Biochemist: The target is an MIP18 family-like domain-containing protein from Acidobacteriota: MFSFLKSKSEPEPVAENPLAAPVEAPDVPRPQEQSGLNVGALLEPPPAPAASAQIGPKDEARTAELMPRVVEAISTVYDPEIPVNIYELGLIYKIEADADSKVKVEMTLTSPACPSAQQLPSEVRYKVKALEGVSDAFVEVVWEPAWTKDLMSEDAKIALGMF

The starting nanobody, numbered sequentially, is: QVQLQESGGGLVQAGGSLRLSCAASERTDSIINMGWFRQAPGREREFLAQIRWSDGTTYYAESVKDRTTISRDNAKNTVYLEMNNLNADDTGIYFCAAVALHPIVKNGITLYWGQGTQVTVSS

Structure prediction before any mutation:
């Protein structure tokens, strides 16, 4: 995606364009989150030790502002087995930012068994955290929905088919 | 960044032939494959043919294989598409595509598109 696809779809302001456009590109169907009281929250102890932190509530404006830069950074991360960047490969399921500009990325892997694929979440975190305007980054690996080749962008499918 | 420029489109009579050219420029030594696609109004983009740049091996979509030829001129970094016995279903925008090595990421690949050239088949 980075320099080879020449995508020029929208010269729009940052906030509206990233939110409207990325719904198709960075997401896959996600379960609806329950509103109101969550039974899991009632059973959880006080916040865990500083071993991990989550972001605060999603800030729509902040997410829209950061989305183009985050997508650009993630588009520089390549799968070790498939010669296409992981954004075009469809591995990124969710990108959200909170009001403090902490970014959470939910992603999957093409195979849980591939040892070199375990480096991808660390690389994503590193590149997103390094962005100007990002205070911290967190990456969660999820396995539902399972990745399939149908999640690849159309250009990624074409490139690999011609390769 | 590989740049692709198609030419040779236009109005063609049914039963006639088309002959398209696509010239590549910039980073042409990174090109792995080049090919042709088309898109008719209201339809998805359709693969027609490709040629591997290193050895000239050609690949064709089965639907057009009997009337289509892809060829190349390495000295000009140009690929050609000839298609014979045209009919109205061949009307559409014809796109050149190139798969090339990523300019920065080791072992990555990149897809480039031309702007497309219109072919219209009239009876």
């Amino acid at each position: 995606m980075f320099s080879f696809l020449k995508s020029k779809s929208e010269p729009e302001p940052v906030a509206e364009n990233p939110l409207a456009a990325p719904v198709e590109a960075p997401d896959v169907p996600r379960p609806q989150e329950q509103s109101g009281l969550n039974v899991g929250a009632l059973l959880e102890p006080p916040p865990a030790p500083a071993a991990s932190a989550q972001i605060g509530p999603k800030d729509e404006a902040r997410t829209a502002e950061l989305m183009p830069r985050v997508v650009e950074a993630i588009s520089t991360v390549y799968d070790p087995e498939i010669p296409v960047n992981i954004y075009e490969l469809g591995l990124i399921y969710k990108i959200e930012a909170d009001a403090d500009s902490k970014v959470k990325v939910e992603m999957t892997l093409t195979s849980p068994a591939c040892p070199s694929a375990q480096q991808l979440p660390s690389e994503v975190r590193y590149k997103v955290k390094a962005l100007e305007g990002v205070s911290d980054a967190f990456v969660e690996v999820v396995w539902e929905p399972a990745w399939t080749k149908d999640l690849m962008s159309e250009d990624a499918k074409i490139a690999l088919g011609m390769f | 960044q590989v740049q692709l420029q198609e030419s040779g489109g236009g109005l063609v009579q049914a039963g006639g032939s088309l002959r398209l050219s696509c010239a590549a420029s910039e980073r042409t030594d990174s090109i792995i494959n080049m090919g042709w696609f088309r898109q008719a109004p209201g339809r998805e983009r359709e693969f027609l043919a490709q040629i591997r740049w290193s050895d000239g091996t050609t690949y064709y979509a089965e639907s057009v294989k009997d009337r289509t030829t892809i060829s190349r001129d390495n000295a000009k970094n140009t690929v050609y598409l000839e298609m014979n016995n045209l009919n109205a279903d061949d009307t559409g925008i014809y796109f050149c595509a190139a798969v090339a090595l990523h300019p920065i990421v080791k072992n990555g690949i990149t897809l480039y598109w031309g702007q497309g050239t219109q072919v219209t088949v009239s009876s």

Structural biologist: Every structure and binding effect here is a model's prediction, with no assay behind it.

Biochemist: Does Ala97Ile + Tyr112Leu, in the binder's CDR3, weaken binding?

Structural biologist: Yes, predicted binding is weaker. Ile97 presses against target Met162, which alanine only grazed, while position 112 stays unengaged. But the binder shifts: its Phe37 leaves Met162, and its Gln50 and His102 lose hydrogen bonds to the target. Crowding may be responsible, though the changes aren't separated.

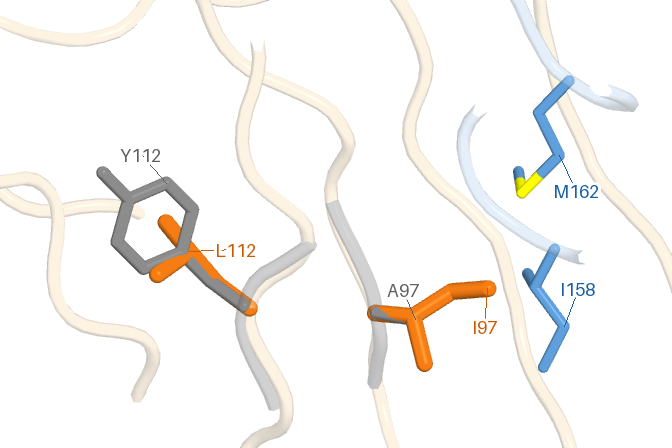
Ala97Ile + Tyr112Leu near target Ile158 and Met162, with old side chains gray, new ones orange and target residues blue. Each close-up shows one of several predicted models, with close polar atoms joined by dashes; the text counts only contacts that most of the models share.

Biochemist: What does Leu111Tyr + Tyr112Ala do?

Structural biologist: Decline, and a large predicted one. Leu111 rests against Asp155 and Ile158 on a target helix, whereas Tyr112 has no lasting contact. The variant can't be placed reliably; perhaps tyrosine is too bulky at 111.

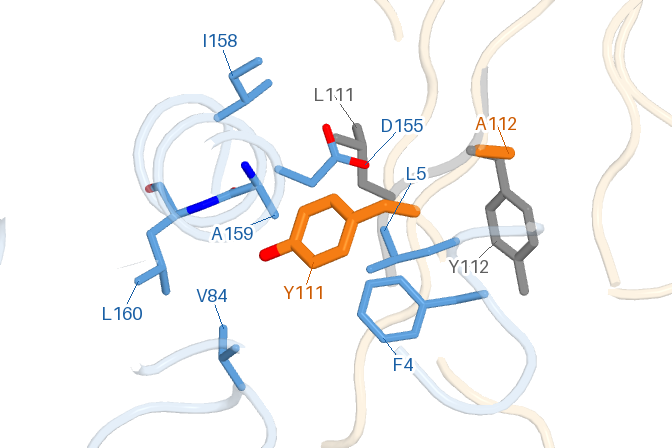
Leu111Tyr + Tyr112Ala near target Asp155, Ile158 and Ala159.

Biochemist: Does Ile109Glu cost us anything?

Structural biologist: Yes, a great deal of predicted binding, with no dependable pose left. CDR3's Ile109 nestles among target Pro83, Val84, Ala159 and Phe163, and forms a backbone hydrogen bond with Pro83. That greasy patch probably can't accommodate a charge.

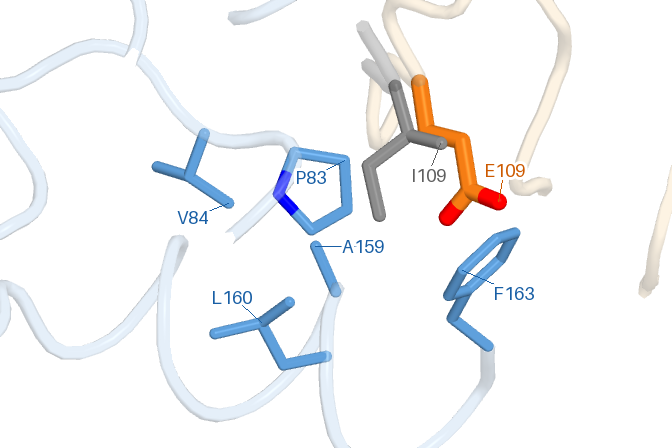
Ile109Glu beside target Pro83, Val84, Ala159 and Phe163.

Biochemist: Is Thr110Ile better, worse or a tie?

Structural biologist: Better, as modelled, so it becomes the running best. Threonine at this CDR3 position makes no lasting contact; isoleucine brushes target Tyr78. The pose shifts, and binder His102 loses its hydrogen bond to Tyr78. A nonpolar neighbour may suit that ring, but so light a contact hardly explains the gain.

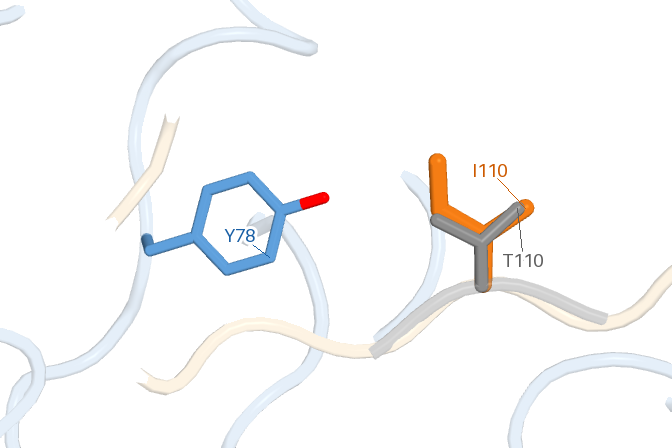
Thr110Ile beside target Tyr78.

Biochemist: Relative to the running best, is Thr57Ser + Val99Ile tighter or looser?

Structural biologist: Tighter, by prediction, and both changes carry forward. Position 57, in CDR2, stays unengaged. In CDR3, Ile99 keeps valine's contacts with target Ala159 and Met162 and also reaches Phe163. The binder shifts, and its Asn33 stops leaning on Met162. The extra carbon plausibly fills hydrophobic space, but this round can't apportion credit.

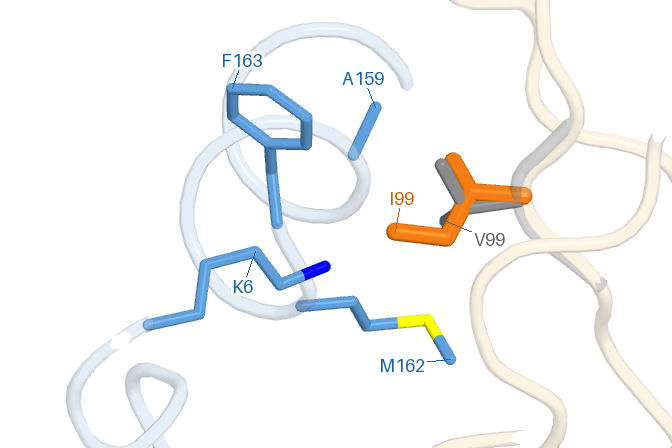
Val99Ile among target Ala159, Met162 and Phe163.

Biochemist: After Gly35Leu, does the binder attach better?

Structural biologist: No, it's predicted to attach far less well. Gly35, in CDR1, just grazes target Met162. Leucine meets Phe163 instead, with the binder docked differently, which suggests the earlier arrangement has no room for it.

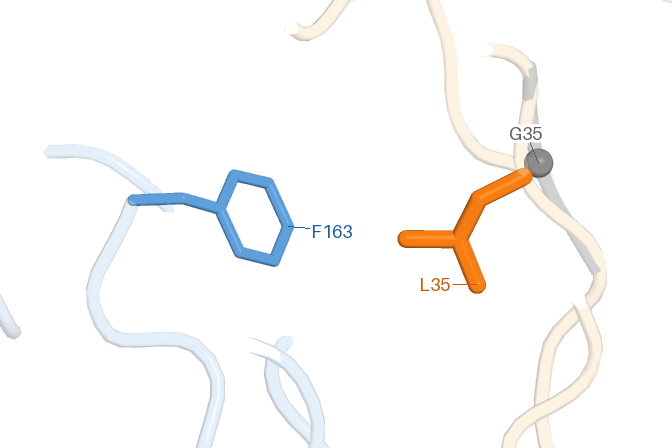
Gly35Leu beside target Phe163.

Biochemist: Does Arg52Pro + Leu111Met make a weaker binder?

Structural biologist: Yes, much weaker in the model, with no trustworthy placement. CDR2's Arg52 only skims target Lys6, but proline could distort the binder's backbone. Methionine is more flexible than leucine and might fit target Asp155 and Ile158 poorly. Either could be responsible.

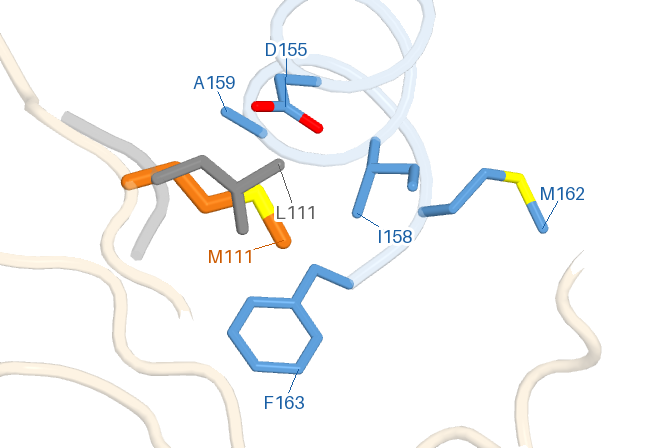
Leu111Met near target Asp155 and Ile158.

Biochemist: What's the verdict on Tyr59Asn + Leu111Phe?

Structural biologist: Decline, predicted to be steep. CDR2's Tyr59 makes only glancing contact with target Ser9, so I suspect the ring replacing Leu111 against the target helix. However, the changes come together, and there's no reliable pose to inspect.

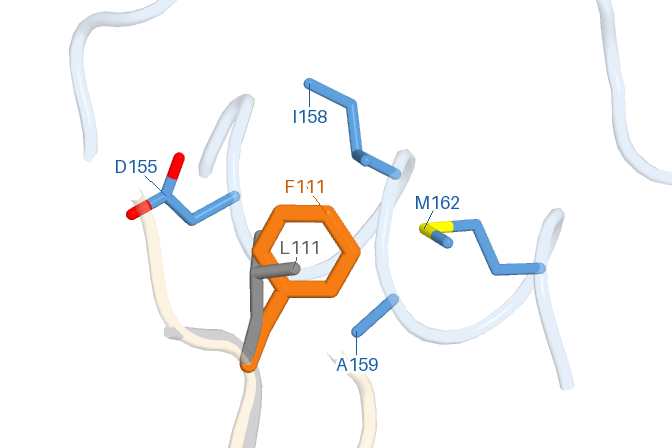
Leu111Phe near target Asp155 and Ile158.

Biochemist: Is there a cost to Asn33Arg?

Structural biologist: Yes, a heavy loss of predicted binding. CDR1's Asn33 hydrogen-bonds to the backbone of target Met162. Arginine bonds to Ala159's backbone instead, in a different binding arrangement. It's probably too long to reproduce asparagine's geometry.

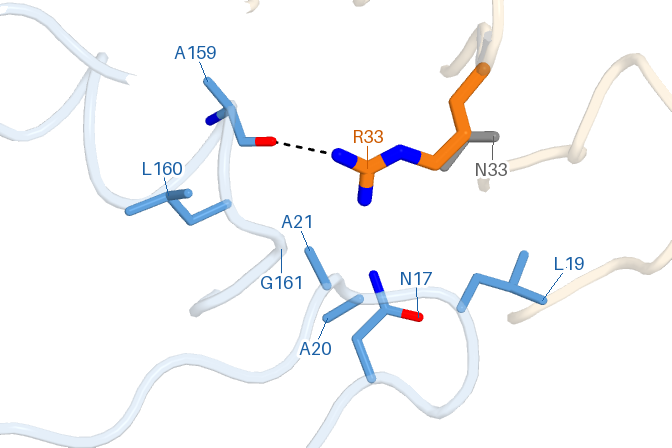
Asn33Arg near target Ala159, Leu160 and Gly161.

Biochemist: How would you tag Ile99Val: better, worse or tie?

Structural biologist: Worse, as computed. Valine retains target Ala159 and Met162 but loses Phe163, and the pose shifts. Since Ser57 stays, this isolates a benefit from Ile99, probably its longer reach.

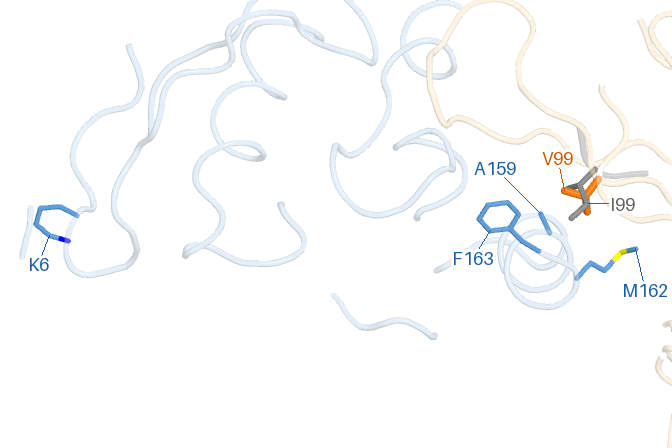
Ile99Val beside target Ala159, Met162 and Phe163.

Biochemist: Is Gly108Phe tighter or looser than the running best?

Structural biologist: Far looser, the model predicts, and no convincing pose emerges. CDR3's Gly108 lightly touches target Tyr78 and Pro83. A ring may not fit there, or the loop may need glycine's flexibility to position Ile109.

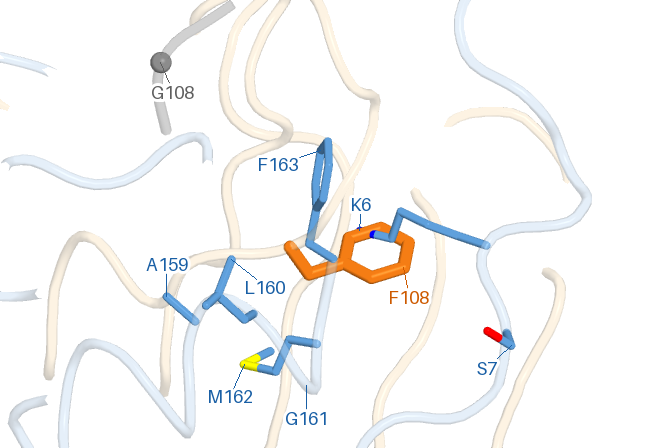
Gly108Phe near target Ala159, Met162 and Phe163.

Biochemist: With Asn33Val + Ile110Asn, does it attach better than before?

Structural biologist: No, predicted attachment is much poorer. Val33 can't make asparagine's hydrogen bond to target Met162 and scarcely reaches it. Asn110 turns isoleucine's light touch on target Tyr78 into a hydrogen bond, and binder Leu111 gains target Ala159 as the pose shifts. Those gains apparently don't compensate, though neither change is isolated.

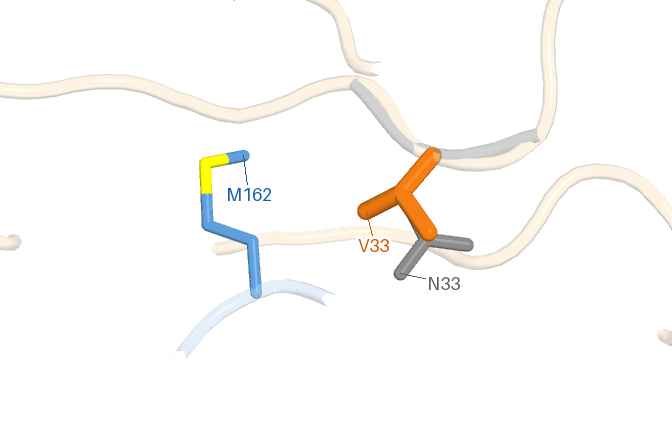
Asn33Val beside target Met162.

Biochemist: Does Leu111Val weaken binding?

Structural biologist: Yes, greatly, according to the prediction, and the binder has no credible placement. Shorter valine may fall short of target Asp155 and Ile158. With this change made alone, and the earlier paired ones in mind, I infer that leucine's shape matters beyond its hydrophobicity.

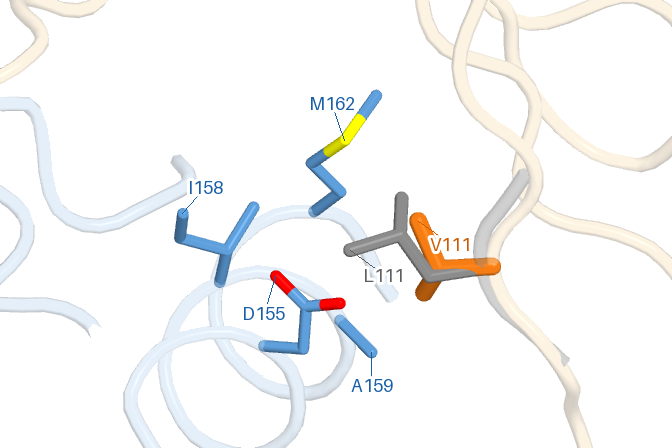
Leu111Val near target Asp155 and Ile158.

Biochemist: Can you sum up Asn33Leu?

Structural biologist: Decline, as predicted by the model. Leucine lies against target Met162 but gives up the hydrogen bond to its backbone. The binder shifts, its Ala97 losing a Met162 contact and its Ile99 losing Phe163. Every replacement at 33 drops that bond, suggesting it helps align the interface.

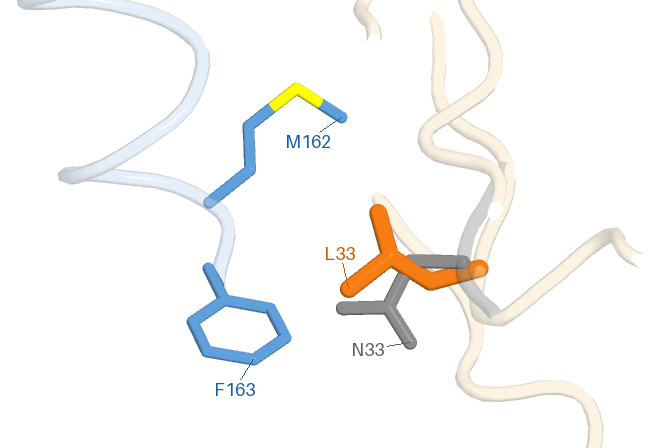
Asn33Leu beside target Met162 and Phe163.

Biochemist: Does Gly35Ala cost any binding?

Structural biologist: Yes, the predicted loss is large, and the pose becomes uncertain. Alanine adds just a methyl where glycine grazes target Met162. Together with the leucine result, this suggests there's no space for a side chain.

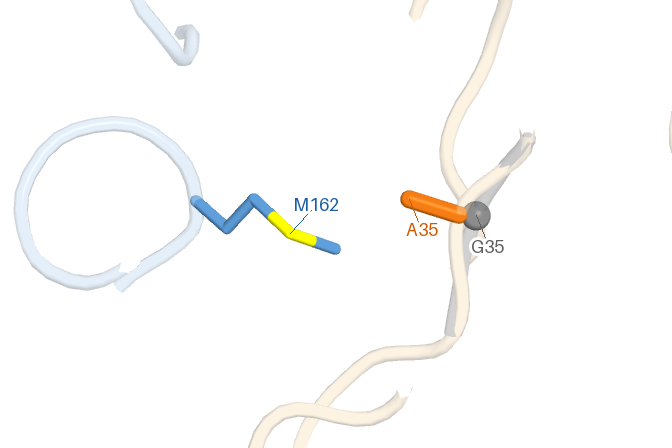
Gly35Ala beside target Met162.

Biochemist: Which design comes out best overall?

Structural biologist: The one carrying Thr57Ser + Val99Ile + Thr110Ile. It's predicted to bind far better than the start, with moderate confidence in the interface.

Its sequence is: QVQLQESGGGLVQAGGSLRLSCAASERTDSIINMGWFRQAPGREREFLAQIRWSDGSTYYAESVKDRTTISRDNAKNTVYLEMNNLNADDTGIYFCAAIALHPIVKNGIILYWGQGTQVTVSS

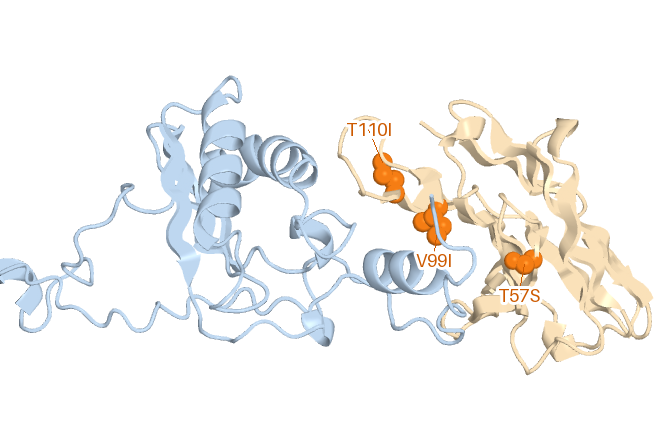
The final complex, with the target pale blue, the binder pale orange and side chains that differ from the start as orange spheres.

Biochemist: So what does this target want from a binder?

Structural biologist: The predictions favor closely fitted hydrophobic side chains around target Ile158, Ala159, Met162 and Phe163. On the binder, that means Ile99 reaching Phe163, Leu111 against the helix, and Ile109 bridging to the target's Pro83 and Val84 loop. Binder Ile32, Phe37 and Ala97 add nonpolar contacts, while His102, Val105 and, lightly, Ile110 meet target Tyr78.

They also favor keeping binder Asn33 hydrogen-bonded to Met162's backbone. Binder Gln50 bonds to that backbone too, and Trp113 to target Asp155, though neither is varied here. In the binder, avoid side chains at 35, bulk at 108, charge at 109, shortening Ile99, and replacing Asn33 or Leu111. A new contact is no guarantee of better predicted binding, especially when it displaces established ones.